# Nanobody mutations at a helix and strand surface of HypA

A surface that mixes charged side chains, hydrophobic patches and exposed backbone poses a difficult chemical problem: a binder must replace the water around each polar group it covers while also fitting the nonpolar ones. Such a surface was addressed here on the hydrogenase maturation factor HypA from a Calditrichota bacterium, using a 126-residue nanobody. All structures and binding effects described were inferred by computation, not observed.

Target sequence: MHEMSIAMNILDIVERTAQVNGAAAVKDIFIDVGALAGVMIPSLEFGLEVAKRNTRARLAAIHIREIEGRGRCPTCGGTFPMGFYIEPCPQCEDSYLSMTSGNELRVREIEVEKN

Starting nanobody: QVQLQESGGGLVAAGGSLRLSCAASGNVSSINVMGWYRQAPGKERELVASITSGGSTNYADSVKGRFTISRDNAKNTVYLAMASLKPEDTAVYYCAANDGPTPGGGRIIFIGPDYWGQGTQVTVSS

Here is the predicted structure of the unmutated complex.
């Protein structure tokens, strides 16, 4: 399952980060997911709830921020909402948007217990 | 859009002190965490210290007891007081910040900050 593999990788990052920083427990995990990242957020949430068991993050709250897809036209320089990987510029008939946001898939930060 | 501007870097002898500053400007009302990373040549960028708007701090083990992070919320400015500097502290130091509400109560550890400064060089000679 694509989302389950992503969830396991996220928890590997969280566990390593908590270990290096001497944290016994993770309270919160903050994640950015781009609208164009090819990730179904409900499936990722389920995968994260499974993957965090038996880790320092077993009780952590999961916070996902969805990042809007946006692109810039190389011809006119304008920026526009972008709903697809291949999307024409709405002002330029022969030009295609170059994605500037929406492909994010990352752990932004964690909150850990004091000590 | 938030801009971060570092200052205070330079050359200092081992055992010496420096104080870095980072001023945030632009849409700063939503910034909940500010902090410092550093990157030595040939190494990955690493978290040095962070501080929340409520004053909770976090430090890398390598700098505990020598570095102090502080924050002036009215000026949207974060400071890193560096003492007992060692040659291994030589790096480019980057200011970093995240948006959003502070959850409260705990230490925040950056992994991928929303905003970065341009960096300031700190060089510690032996």
């Amino acid at each position: 399952m694509h989302e389950m593999s992503i969830a396991m990788n996220i928890l590997d990052i969280v566990e390593r980060t908590a270990q290096v920083n001497g944290a016994a427990a993770v309270k919160d995990i903050f994640i950015d997911v781009g609208a164009l990242a090819g990730v179904m957020i409900p499936s990722l949430e389920f995968g994260l709830e499974v993957a965090k068991r038996n880790t320092r993050a077993r009780l952590a709250a999961i916070h996902i921020r969805e990042i809007e897809g946006r692109g810039r036209c190389p011809t006119c320089g304008g920026t526009f909402p972008m709903g697809f990987y291949i999307e024409p510029c709405p002002q330029c008939e022969d030009s295609y948007l170059s994605m500037t946001s929406g492909n994010e898939l990352r752990v932004r930060e964690i909150e850990v217990e004091k000590n | 859009q938030v801009q971060l501007q570092e200052s205070g870097g330079g050359l200092v002898a081992a055992g010496g002190s420096l104080r870095l500053s980072c001023a945030a400007s632009g849409n700063v009302s939503s910034i909940n965490v500010m902090g410092w990373y550093r990157q030595a040549p040939g190494k990955e960028r690493e978290l040095v210290a962070s501080i929340t708007s409520g004053g909770s701090t976090n430090y890398a083990d390598s700098v505990k007891g020598r570095f102090t992070i502080s924050r002036d919320n009215a000026k949207n400015t974060v400071y890193l007081a560096m003492a007992s500097l060692k040659p291994e502290d030589t790096a480019v130091y980057y200011c970093a910040a995240n948006d959003g509400p502070t959850p409260g109560g705990g230490r925040i550890i950056f992994i991928g900050p929303d905003y970065w400064g341009q960096g300031t060089q700190v060089t510690v000679s032996s």

Residues were numbered sequentially along each chain, without an antibody numbering scheme. Each step mutated the current lead, the best design up to that point, and was compared with it.

## The three binding loops

Predicted affinity following N32L/G105R/F110I turned out lower. Neither the starting nanobody nor this variant, altered in CDR1 and CDR3, could be placed reliably on HypA. Contacts therefore offered no explanation, and no single mutation could be blamed. The starting design was kept.

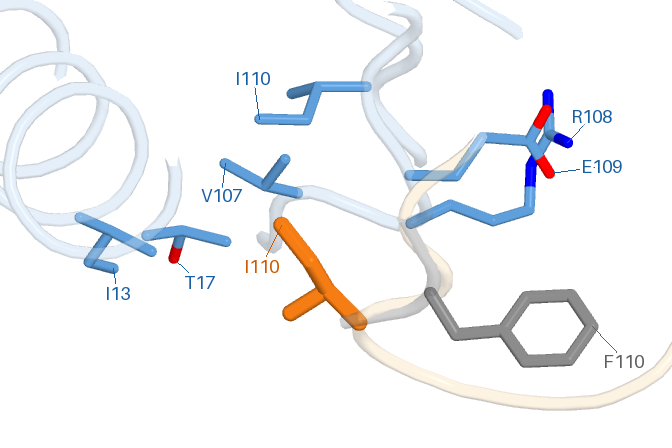
F110I near target I13, T17 and V107 to I110, with the old side chain gray, the new one orange and target residues blue. Each close-up shows one of several predicted models, with close polar atoms joined by dashes; only those that persist from model to model count as bonds in the text.

Binding was next assessed for the N32H variant, which was predicted to bind more strongly than the current lead. A defined pose emerged, in which H32 of CDR1 hydrogen bonded to target E109. An imidazole NH is a good donor to a carboxylate, and this pairing may have helped locate the nanobody. N32H was carried forward.

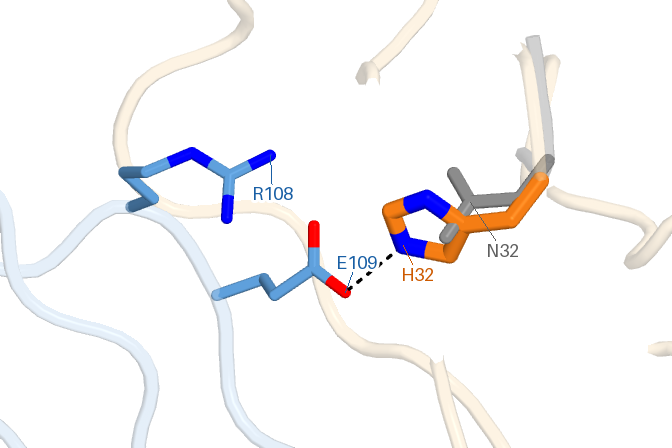
N32H with target R108 and E109.

The next step concerned N58Q in CDR2. It left predicted binding about the same. N58 had only grazed target N21, whereas the longer glutamine reached it with a hydrogen bond. Exchanging bonds to water for a bond between two amides may have yielded little net gain, and N58 was retained.

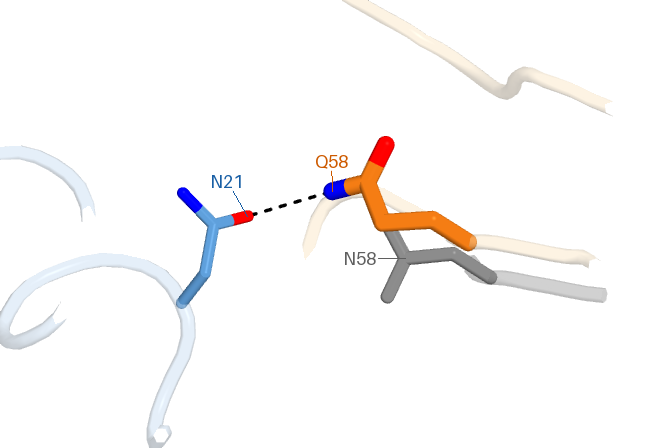
N58Q with target N21.

## CDR3 along the target strand

Computed affinity after G104A was essentially unchanged. The glycine's faint contact with target E111 disappeared, while binder D99 gained a salt bridge and a backbone hydrogen bond with target R65. The loop apparently accommodated a methyl group without net benefit, so the mutation was not adopted.

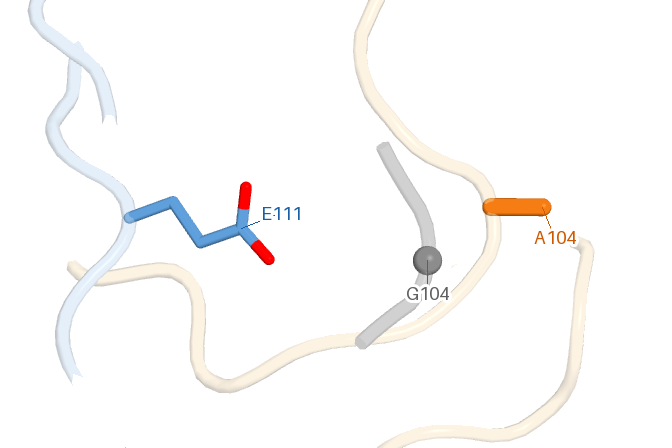
G104A with target E111.

The G104F/G106D/I111F variant was predicted to bind far less strongly than the current lead, and it had no reliable pose. In the lead, the G106 backbone hydrogen bonded to target E111. Binder I111 paired its backbone with target R108 and rested against I13, T17, V107, E109 and I110. Aromatic bulk could have disrupted this fit, or the aspartate could have repelled E111, but the effects were inseparable. The variant was discarded.

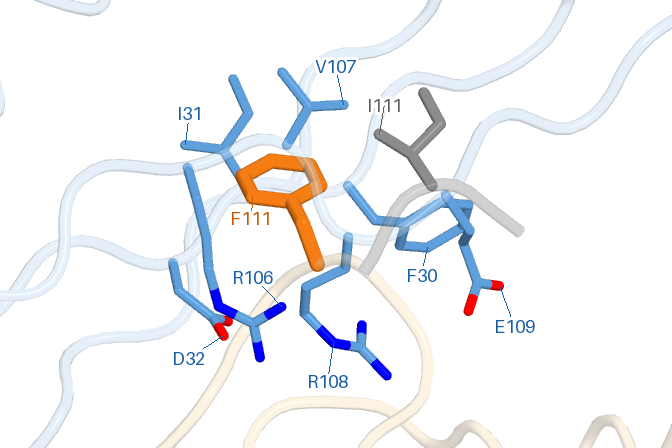
I111F, laid onto the earlier design's pose, with target F30 to D32 and R106 to E109.

G106H was then examined alone. It sharply reduced predicted binding and was rejected. The backbone hydrogen bond from G106 to target E111 gave way to a complex that could not be modelled with confidence. Glycine reaches backbone angles that other residues disfavor, and the loop may have needed that freedom, or simply the space.

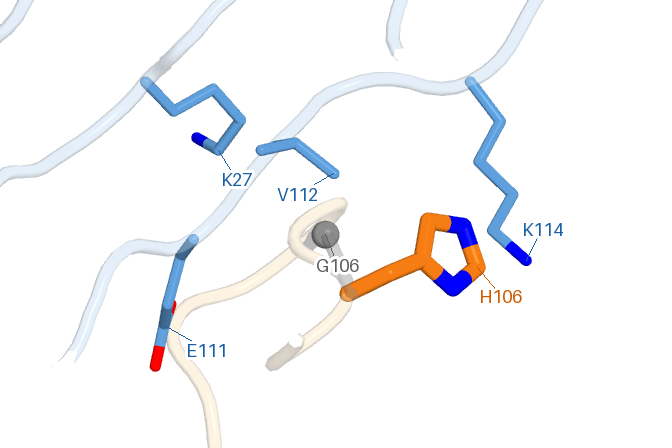
G106H with target K27, E111, V112 and K114.

Predicted affinity following F110L was much lower, and the pose became uncertain. Binder F110 had made only marginal contact with target R108 and E109, too little to explain the loss. Its ring may have supported the conformation of CDR3 itself. Phenylalanine stayed.

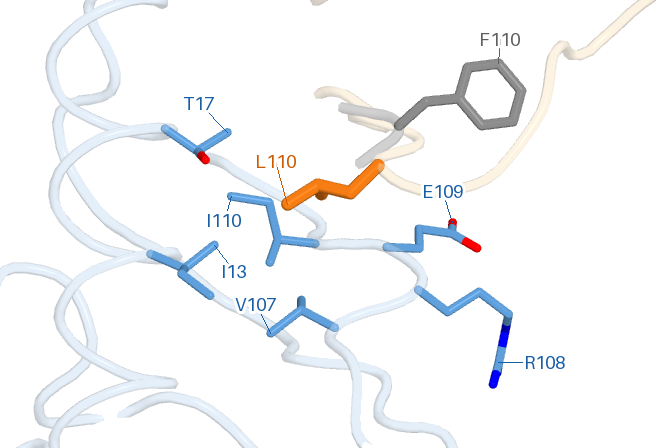
F110L with target I13, T17 and V107 to I110.

## Around target E109 and E111

When V33A in CDR1 was assessed, the variant was predicted to bind more strongly than the current lead. V33 had brushed target E109, and alanine made no persistent contact. Elsewhere, binder R107 exchanged a hydrogen bond to the target N21 backbone for packing against K114. These contacts did not clearly explain the gain, although a smaller side chain may have let the loops settle differently. V33A joined the lead.

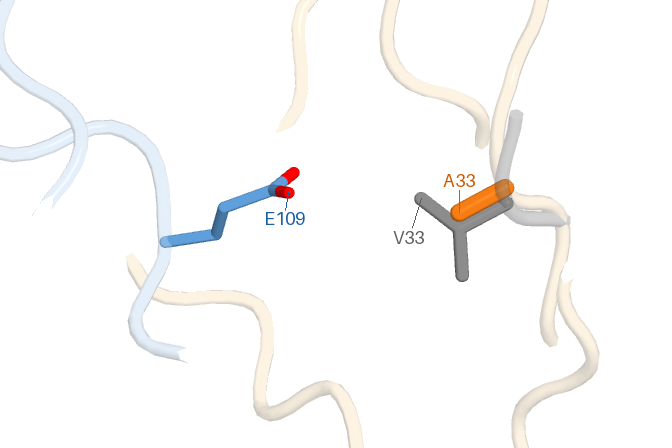
V33A with target E109.

The following step introduced P103G in CDR3. It weakened predicted binding. Proline had packed against target F30 and E111, while glycine instead made a backbone hydrogen bond to E111. Binder R107 also lost its packing on target K114. In this loop context, the new bond apparently did not offset the lost packing and rigidity, and P103 was kept.

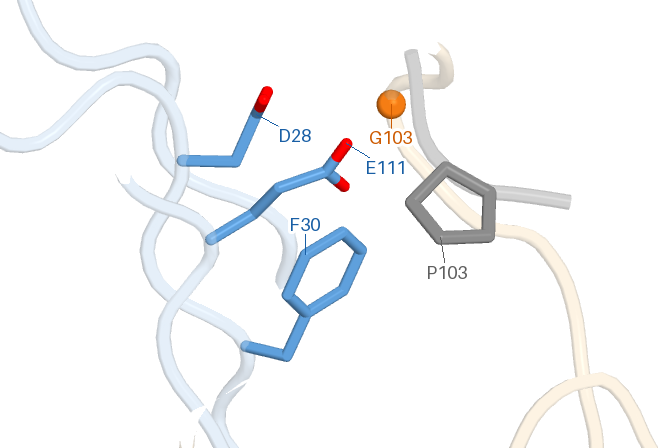
P103G with target D28, F30 and E111.

Computed affinity after N98D fell steeply, leaving no dependable pose. N98, near the start of CDR3, had packed against target R108 and E109 and hydrogen bonded to E109. Aspartate has nearly the same shape but replaces the amide donor with a negative charge, probably a poor match for the glutamate. The mutation was dropped.

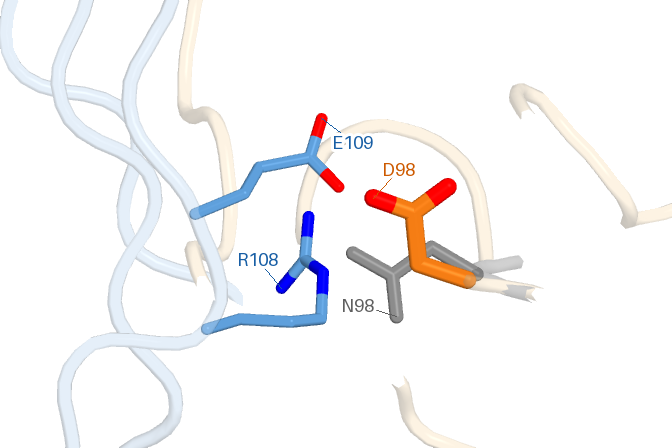
N98D, laid onto the earlier design's pose, with target R108 and E109.

## Backbone pairing from target R106 to V112

The G112N variant of CDR3 was predicted to bind far more strongly than the current lead. Glycine had made backbone hydrogen bonds with target R106 and R108. Asparagine preserved the pairing with R108, packed against R106 and hydrogen bonded to the V107 backbone. Binder N58 gained a hydrogen bond to target N21, and binder D99 a backbone bond to R108. Binder R107 lost its packing on target K114, and binder D114 its salt bridge with R106. A short amide that can engage exposed backbone plausibly secured this end of the pairing. G112N was carried forward.

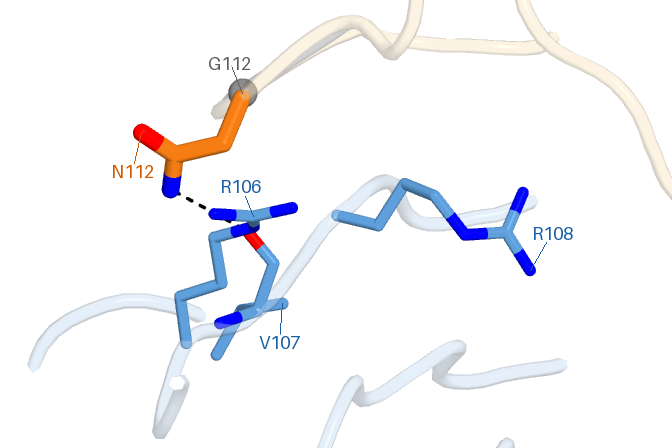
G112N with target R106, V107 and R108.

Next came R107G in CDR3. It greatly weakened predicted binding and was not kept. Arginine had hydrogen bonded to target N115 and the backbones of N21 and E113, and had packed against V112 and N115. Glycine retained only the backbone pairing with V112, and binder N58 lost its bond to N21. Besides removing contacts, glycine may have made this paired segment too flexible.

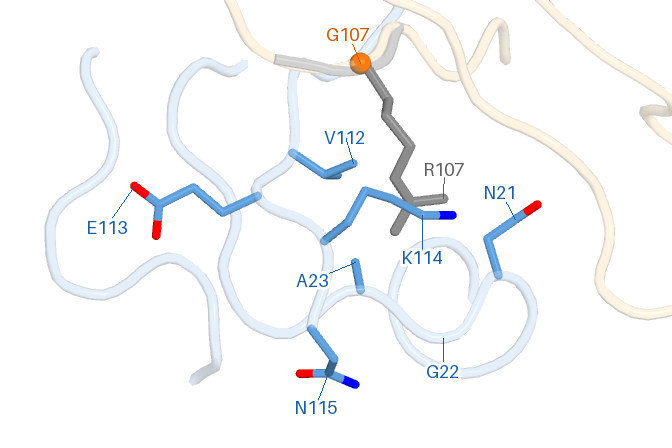
R107G with target N21 to A23 and V112 to N115.

Predicted affinity following T102G/P103G/R107P turned out higher, and the variant became the lead. G102 lightly touched target F30, where threonine had made no steady contact. G103 replaced a slight contact with target E111 by a backbone hydrogen bond. P107 gave up the arginine's side-chain contacts but kept the pairing with V112. Binder N98 lost packing on target E109, and binder D99 its backbone bond to R108.

The arginine contacts were thus dispensable in this setting, perhaps because proline restrained the backbone where glycine could not. No mutation could be credited individually, and the earlier result for P103G suggested that its effect depended on context.

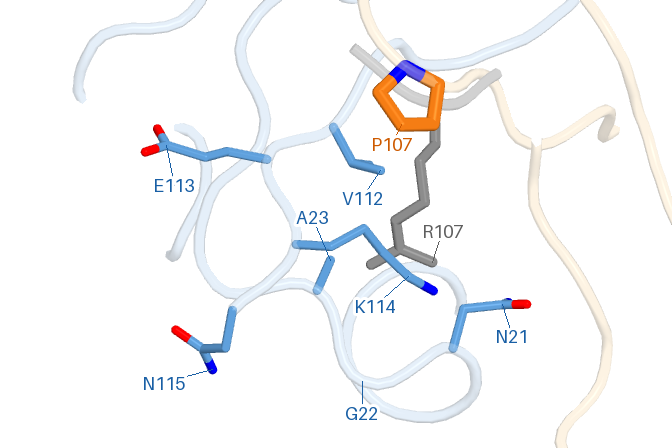
R107P with target N21 to A23 and V112 to N115.

## Side chains facing the helix and strand

Assessment of I109Y in CDR3 predicted much weaker binding than for the current lead. Both residues packed against target T17, N21, I110 and V112 and paired with the I110 backbone. Tyrosine even added a hydrogen bond to the N21 backbone, so the contacts alone did not explain the decline. Its ring may have fitted poorly between helix and strand. I109 was retained.

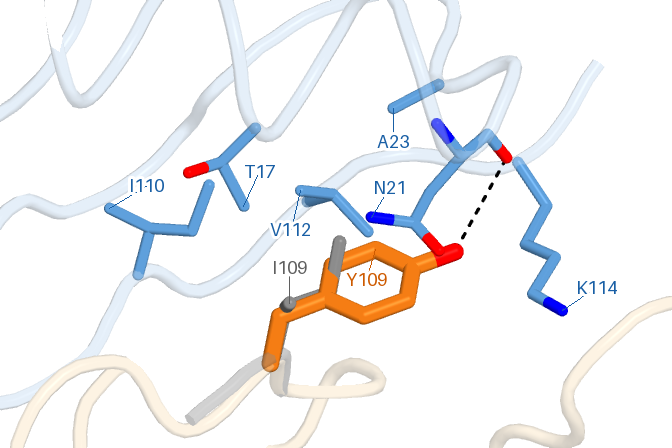
I109Y with target T17, N21, A23, I110, V112 and K114.

A further step combined G103P/G106R/I108V in CDR3. It markedly lowered predicted binding. Positions 103 and 106 both traded backbone hydrogen bonds to target E111 for packing against it. Binder R106 also packed on target V112 and K27, bringing like charges together at the lysine. Packing at position 108 shifted from target E111 to E109, and binder D99 regained its backbone bond to R108. Lost hydrogen bonds and repulsion were plausible causes, though neither was isolated. The variant was set aside.

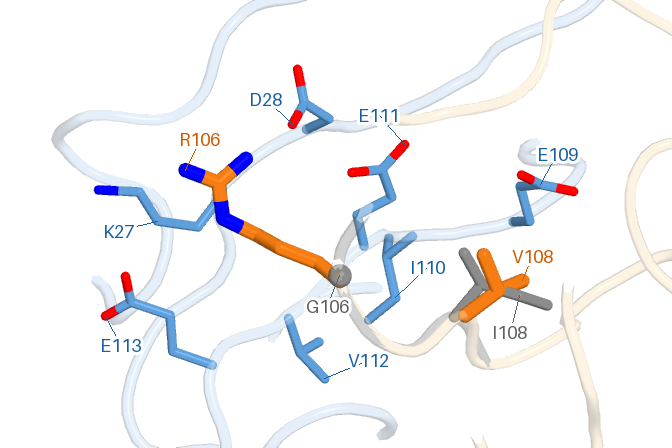
G106R/I108V with target K27, D28 and E109 to E113.

Computed affinity after N98Y was far lower, and no trustworthy pose remained. N98 had packed on target R108 and hydrogen bonded to E109. Together with N98D, this suggested that the position required a small, neutral donor. N98 was kept.

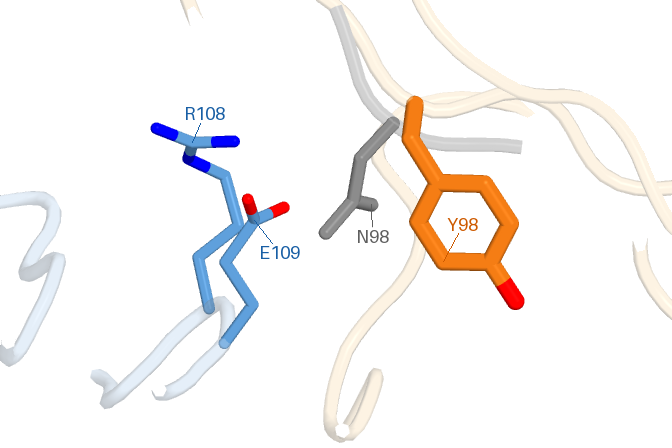
N98Y with target R108 and E109.

## The assembled interface

The best design carried N32H/V33A/T102G/P103G/R107P/G112N. It had a confidently modelled interface and was predicted to bind far more strongly than the starting nanobody.

Final nanobody: QVQLQESGGGLVAAGGSLRLSCAASGNVSSIHAMGWYRQAPGKERELVASITSGGSTNYADSVKGRFTISRDNAKNTVYLAMASLKPEDTAVYYCAANDGPGGGGGPIIFINPDYWGQGTQVTVSS

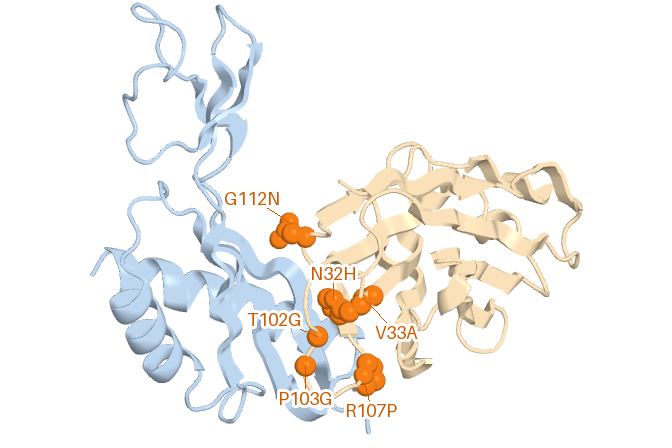
The final complex, with the target pale blue, the binder pale orange and side chains that differ from the start shown as orange spheres.

The predictions favored a CDR3 that paired with the target strand, through binder P107 with V112, binder I109 with I110, and binder I111 and N112 with R108. The isoleucines at 109 and 111 supplied branched aliphatic packing between that strand and the helix bearing I13, T17 and N21. At 112, a short amide that reached the target V107 backbone was preferred to glycine.

The target's glutamates favored neutral hydrogen-bond partners: binder H32 and N98 for E109, and the backbones of binder G103, G104 and G106 for E111, against which binder I108 also packed. Alanine was preferred at binder position 33 and phenylalanine at 110, despite little direct contact. At the margins, binder N58 bonded to target K114 and binder D114 formed a salt bridge with R65. Like charges remained close between binder K64 and target K114, and between binder D114 and target D32.

The predictions argued against an acid or a large ring at 98, replacing glycine at 106, glycine at 107, tyrosine at 109 and leucine at 110. An added hydrogen bond was not enough to improve predicted binding, and the favored designs were those that appeared to preserve the shape and backbone pairing of CDR3.